Q: How does a binder grip a surface that offers small helical side chains, exposed backbone and a few acidic and aromatic groups? That is the problem at this site on a DUF3168 domain-containing protein from Actinomycetes. The binder is a nanobody, and numbering runs sequentially along each chain, not by an antibody scheme.

Target: MLAEFRTTIAGALSTVEGVNGYAYRPATPRPGDAWPLLGSLERSEGVSFYVTWRVLIFLPQDERAASDWIDANYEAVVDALEPVGFVDRIEPVALNASGSDQLALQILMRGE

Starting nanobody: EVQLVESGGGLVQPGGSLTLSCAASGFIFSSTMMAWYRQAPGKKRELVAGIFPGGSTRYMDSVKGRFTISRDNAKNSVYLQMNSLRAEDTAVYYCAAYIMQSDKVNTYWGQGTLVTVSS

Computed backbone of the complex, before any changes:
């Protein structure tokens, strides 16, 4: 089920030092808070759907600190997610909330 | 109180087999994803295998085809069958549970069971 997979992604993220996995976006994220968003449900070969996920990690809001955080942590995050699903891409993104852009790391992955 | 108790570790020769067990209590086991991790001396703890509440499984590449994770919800237990063991499989193996509280998901750990693979 999607709910079980959401919990699994969050749990895997919580094994990384400095990362706190949440099943849903926290109301007031802090650097290292991470949560999955459903990306898409894709029909595969006409039989069933496979699921893509957008995993977001809230970064330090200073651009240098955000870059340092990514440099220090992205491998551990990918390693933690590898047995949960297939990581396709990692990219910095800006989240727009309350009229301002907030720095985050987005991990695109496929799961089942 | 969440408790995870591993057993079944020991000394085994290369090519041998072992079955690890983890007895769980203090949470709703049947709805909880369970996993096995391992940590070799001087290395980071790494995920070995995971099993979803519905029975779907995941494995790290280096153990695929050799290790099998399984669960028995009636006994609140998770197992790791390890076949074709290699020296590189030597580690302390930990049972883990991913338990959600108020949307935050925490990982709980057992005390570990030592597996030694040597001639």

A: It has to combine close nonpolar contact with well-placed polar partners. At the start, the nanobody's CDR2 loop lies by target E4, F5, T8 and E112, while CDR3 covers the target helix around G11 and the loop from N20 to Y24. Every structure and binding outcome here is computed, and none is measured.

Q: What does the mutation K104Y do in CDR3?

A: It is predicted to be very harmful. Binder K104 rests against target N20 and Y22, but with tyrosine the nanobody cannot be placed reliably, so there are no new contacts to explain the loss. The starting design stays.

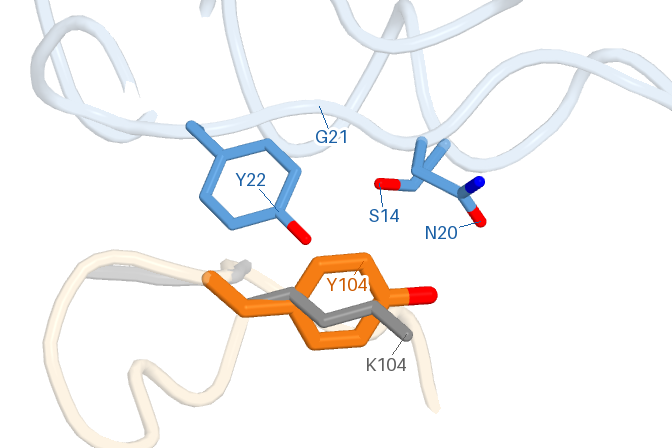
K104Y, with the old side chain in gray, the new one in orange, and target S14, N20, G21 and Y22 in blue. Here and below, any dashes link polar atoms that lie close in one sampled model; a bond that most other predictions lack is treated as absent in the text.

Q: What about F52M with P53L in CDR2?

A: Computed binding is about unchanged, and neither is kept. Binder position 52 trades contact with target F5 and T8 for E4, and the backbones of binder L53 and G54 form hydrogen bonds to E4. These gains may offset the lost aromatic contact.

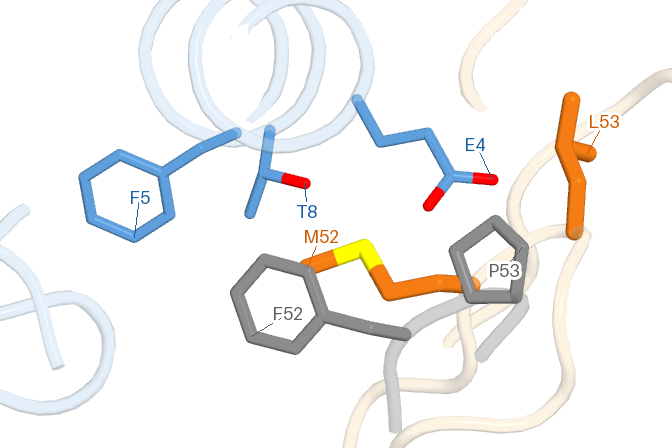
F52M and P53L beside target E4, F5 and T8.

Q: How does a candidate fare with S56R in CDR2 and Y98F, M100E and T107V in CDR3?

A: It is predicted to improve binding and becomes the best design so far. Binder F98 touches target T8 and G11 as tyrosine did, suggesting that the hydroxyl is dispensable. Binder V107 rests on target G11, giving up threonine's hydrogen bond to that backbone and its contact with T15. The new R56 and E100 only graze the target. No single mutation can take the credit.

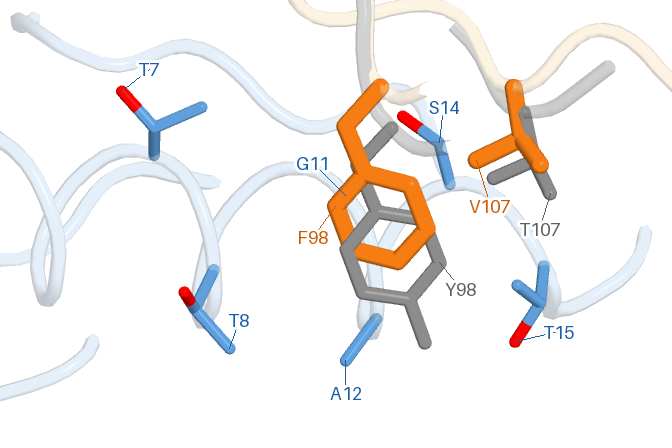
Y98F and T107V with target T8, G11, S14 and T15.

Q: On that background, what does F52K do?

A: Computed binding goes down. Binder F52 now touches target E4 and T8, whereas lysine reaches only E4, and binder F98 loses T8 too. No salt bridge appears, so lysine may bring a charge into the interface without enough compensation.

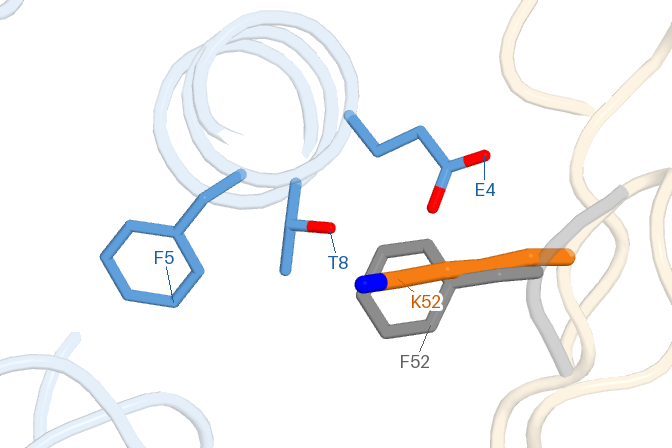
F52K near target E4, F5 and T8.

Q: And F52T at the same position?

A: Threonine is predicted to boost binding and is carried forward. It also gives up target T8, but forms a hydrogen bond to E4. The binder's G54 backbone bonds to E4 as well, its R56 gains a salt bridge with target E112, and its V107 reaches target S14. A short hydroxyl side chain seems to let CDR2 settle against the acidic groups.

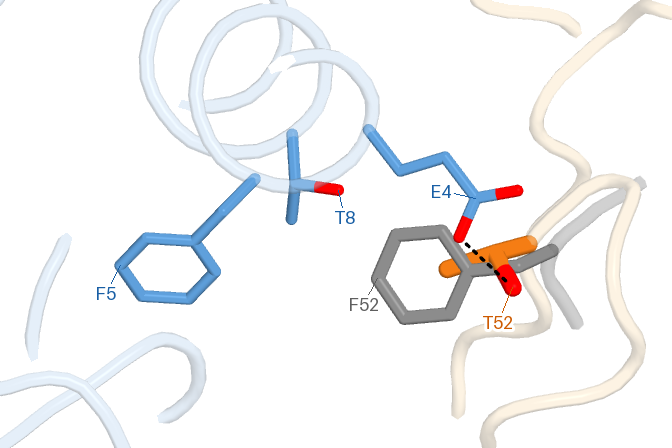
F52T near target E4, F5 and T8.

Q: What happens with R58H in CDR2 and F98Q in CDR3?

A: The pair is predicted to impair binding severely. Binder R58 lies against target F5 and forms a salt bridge with E112; histidine touches T8 instead, and binder R56 loses its bridge too. Binder Q98 keeps target G11 but not T8. Lost charge pairing and lost ring contact could both contribute.

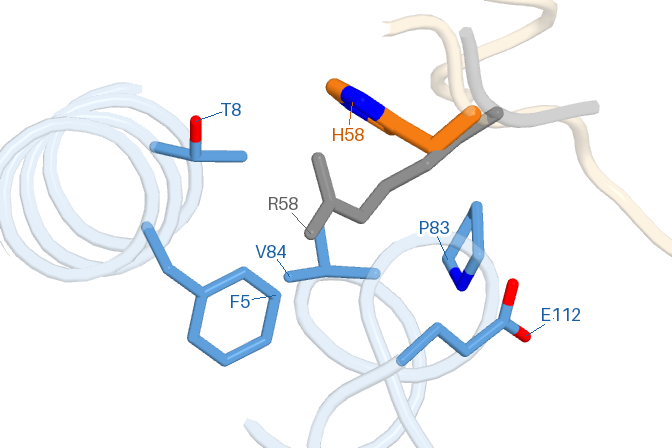
R58H with target F5, T8, V84 and E112.

Q: Suppose P53N and R58M in CDR2 come with D103F and K104Y in CDR3?

A: Together they are predicted to be harmless, but bring no gain and are not kept. Binder M58 exchanges the bridge to target E112 for contact with T8 and V84, while binder M60 gains target P83, so nonpolar contact may compensate. The other mutated positions keep their partners, including the backbone bond from binder 103 to target A23. K104Y is tolerated here, so its effect apparently depends on context.

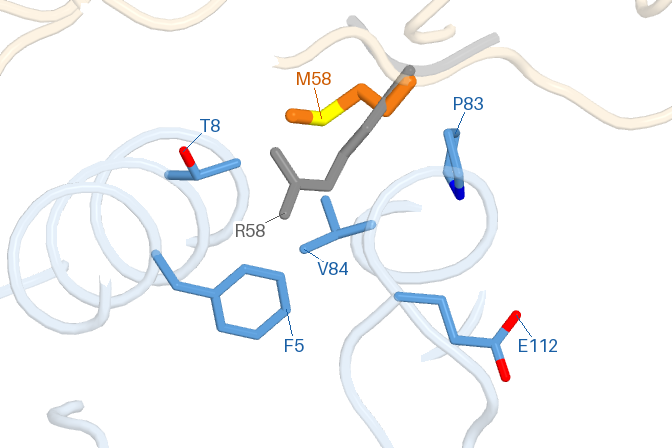
R58M among target F5, T8, P83, V84 and E112.

Q: What does V105F do in CDR3?

A: It is predicted to diminish binding. Like valine, phenylalanine touches target T7, A10 and G11 and keeps backbone bonds to S14 and G21. Despite some gains elsewhere, binder P53, F98 and V107 lose target E4, T8 and G11, respectively. The larger ring may shift its neighbors along the helix.

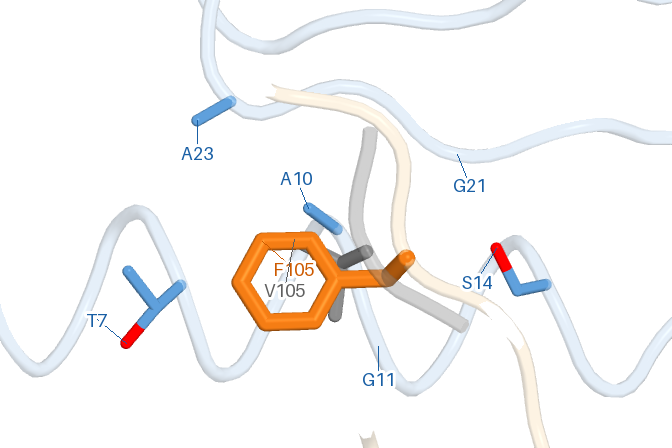
V105F with target T7, A10, G11, S14 and G21.

Q: How about T57R and R58M in CDR2, plus E100F and D103M in CDR3?

A: Computed binding falls steeply. Of the binder residues replaced, R58 bridges to target E112 and D103 meets target A23 and Y24, while T57 and E100 make little contact. No dependable arrangement emerges for this candidate, leaving the cause open.

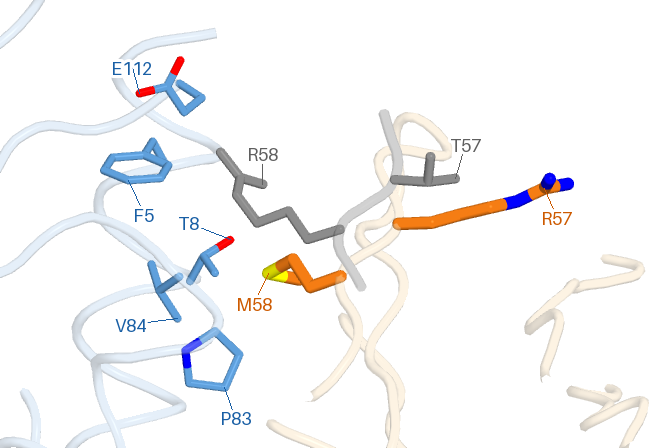
R58M and T57R with target F5, V84 and E112.

Q: What comes of pairing G54H in CDR2 with K104W?

A: This candidate is predicted to be very harmful. Binder H54 still forms a hydrogen bond to target E4, though glycine's backbone bond is gone and binder P53 loses its contact there. Binder W104 keeps target Y22 but not N20, and binder D103 leaves target Y24. Added bulk may disturb either loop.

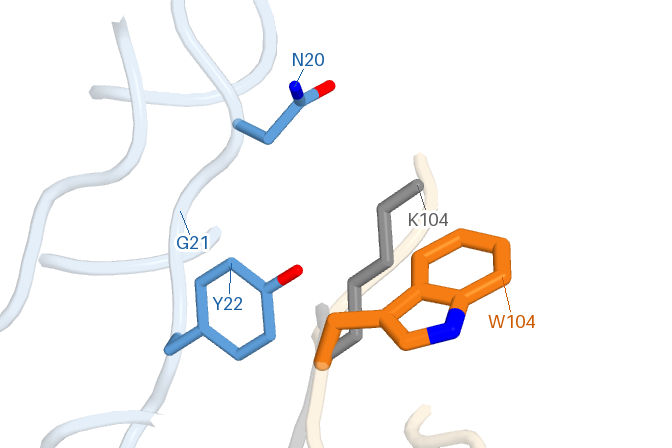
K104W beside target N20, G21 and Y22.

Q: And T52F, R58N, F98L and V107I together?

A: They are predicted to diminish binding greatly. Binder positions 52 and 54 lose their hydrogen bonds to target E4, and binder N58 bonds to target T8 in place of the E112 bridge. Binder L98 only skims the helix, while I107 keeps target G11 without S14. With so many losses, the blame cannot be divided.

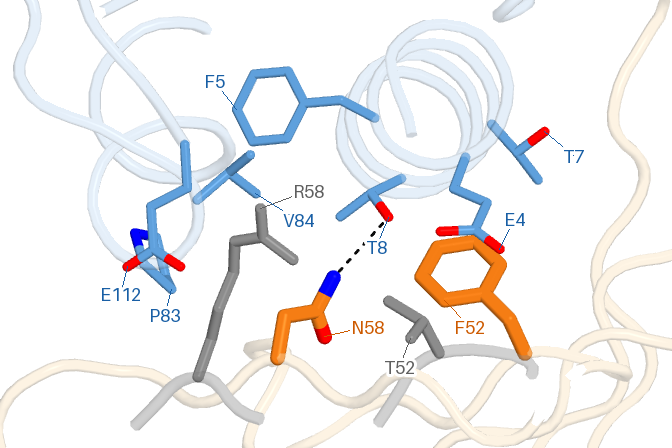
R58N and T52F with target E4, F5, T8 and E112.

Q: What does F98R do alone?

A: Computed binding goes down sharply. Arginine retains target G11 but loses T8, and binder P53 and G54 lose their hold on target E4. A flat, nonpolar ring probably suits this uncharged patch of helix better than a flexible, charged chain, and the disturbance seems to spread to CDR2.

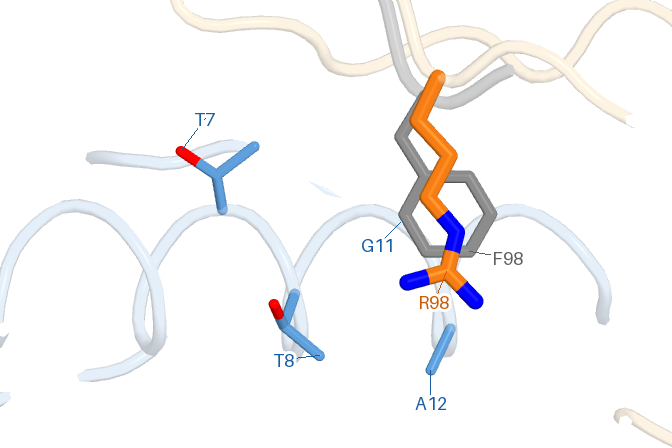
F98R with target T7, T8, G11 and A12.

Q: What if R58F accompanies F98N?

A: The combination is predicted to impair binding. Binder F58 touches target F5 and T8, but both salt bridges to E112 disappear. Binder N98 swaps the ring's contacts with target T8 and G11 for a hydrogen bond to the T7 backbone. The new interactions apparently fall short of the old.

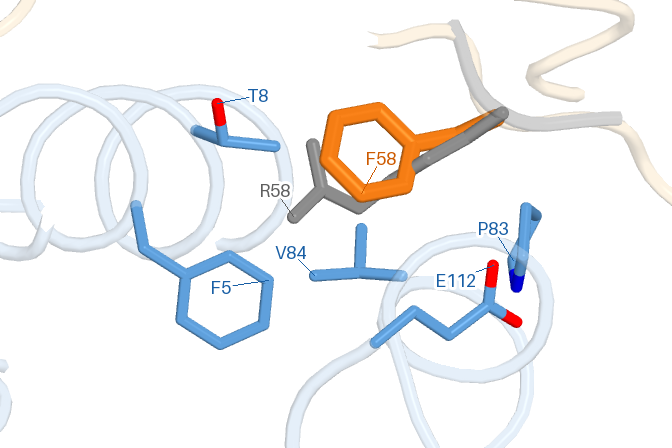
R58F near target F5, T8, V84 and E112.

Q: How does M33V in CDR1 fare with G54S?

A: The pair is predicted to be helpful, and this candidate becomes the best design so far. Binder position 33 moves from target E4 and T8 to T7. Binder S54 keeps the backbone bond to target E4 and adds one through its hydroxyl. Fuller hydrogen bonding of that carboxylate is a plausible reason, though neither mutation is isolated.

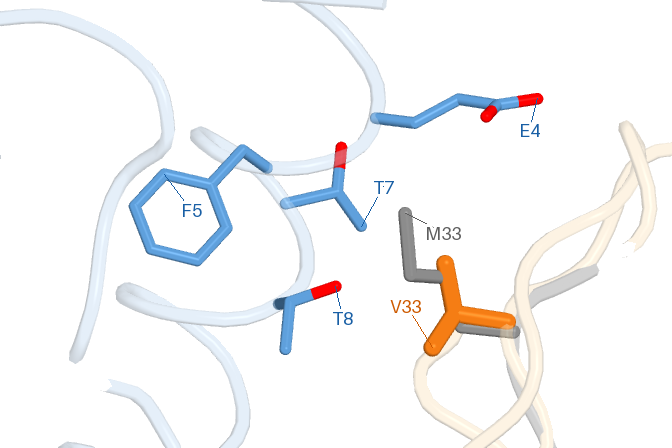
M33V beside target E4, F5, T7 and T8.

Q: From there, what about P53K, R58Y, E100I and V105S?

A: Computed binding drops a long way. Binder S105 preserves its backbone bonds but loses target T7 and G11, and binder Y58 lacks the bridge to target E112. Binder K53 still touches target E4 and binder I100 meets target T7, yet the nanobody's V33, F98 and V107 all shed helix contacts. A looser fit and the missing charge pair may both matter.

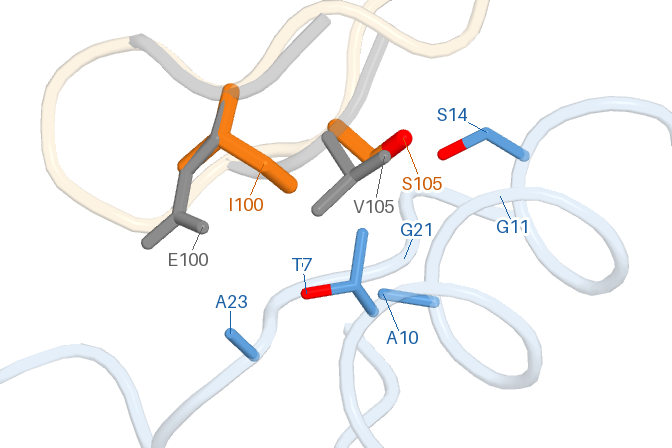
V105S and E100I with target T7, A10, G11 and A23.

Q: What is the effect of F98T with E100Y?

A: They are predicted to be highly harmful. Beforehand, binder F98 covers target T8 and G11, while binder E100 just brushes target T7 and A23. The mutated complex is too uncertain to read, although the result fits the poor showing of other candidates lacking a ring at 98.

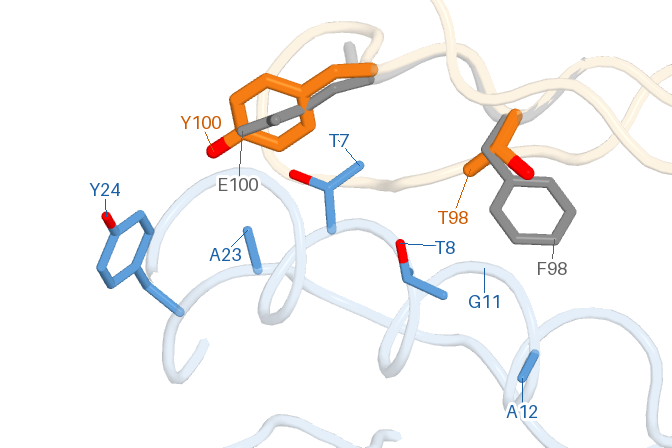
F98T and E100Y with target T7, T8, G11 and A23.

Q: And V33M with S54R?

A: These mutations are predicted to diminish binding. Binder M33 touches target T8 instead of T7. Binder R54 lies against target M1 and E4, but loses serine's hydrogen bonds and forms no salt bridge. As with F52K, a positive charge near E4 seems insufficient, though the methionine may share the blame.

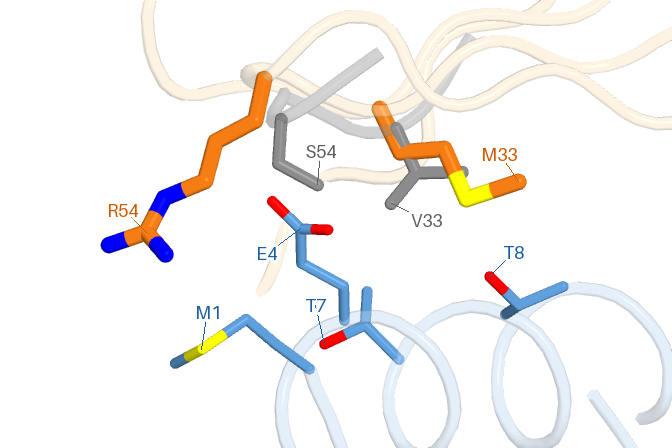
S54R and V33M near target M1, E4, T7 and T8.

Q: What do I99V and K104P do in CDR3?

A: They are predicted to impair binding badly. Binder position 99 has no steady target contact either way, and P104 still touches target N20 and Y22. However, binder D103 loses its backbone bond to target A23 and slips from Y24 to Y22. Proline's constrained backbone may distort the loop, and a new bond from binder E100 to target T7 does not rescue it.

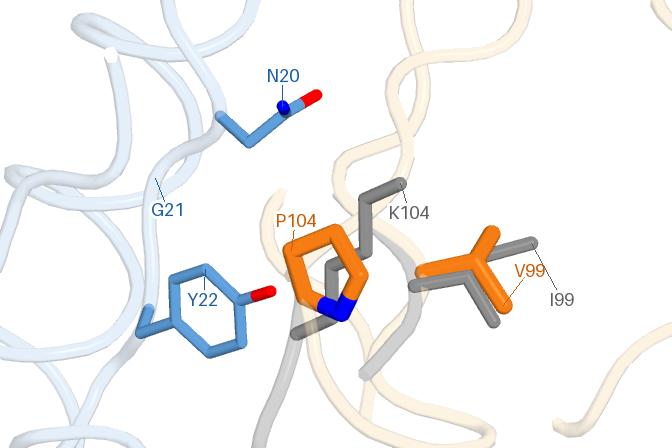
K104P and I99V with target N20, G21 and Y22.

Q: Which design is best overall?

A: The one carrying M33V, F52T, G54S, S56R, Y98F, M100E and T107V. Its predicted binding is far better than the starting design's, and its interface is modelled with confidence.

Final nanobody: EVQLVESGGGLVQPGGSLTLSCAASGFIFSSTVMAWYRQAPGKKRELVAGITPSGRTRYMDSVKGRFTISRDNAKNSVYLQMNSLRAEDTAVYYCAAFIEQSDKVNVYWGQGTLVTVSS

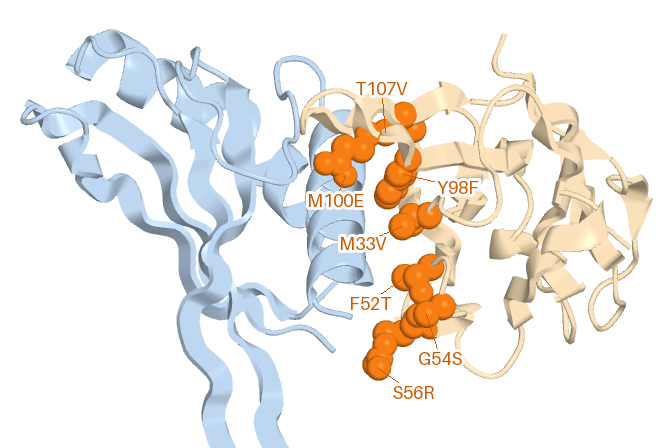
The whole final complex, with the target in pale blue, the binder in pale orange and side chains that differ from the start as orange spheres.

Q: So what does this target want from a binder?

A: In CDR2, the predictions favor small hydroxyl side chains at binder 52 and 54 to bond with target E4, and arginines at binder 56 and 58 to pair with target E112, although methionine at 58 is tolerated in one combination. Against the target helix from T7 to T15, they favor an aromatic ring at binder 98 and compact valines at 33, 105 and 107. The backbone of binder 103 to 105 pairs with target A23 and G21, while the framework's Y37 and W109 cover target T15 and its L47 meets target P83.

They disfavor lysine at binder 52, arginine at 98 and phenylalanine at 105. With less certainty, because the evidence comes mostly from combined mutations, they also argue against bulky residues at 54, serine at 105, and proline or large rings at 104.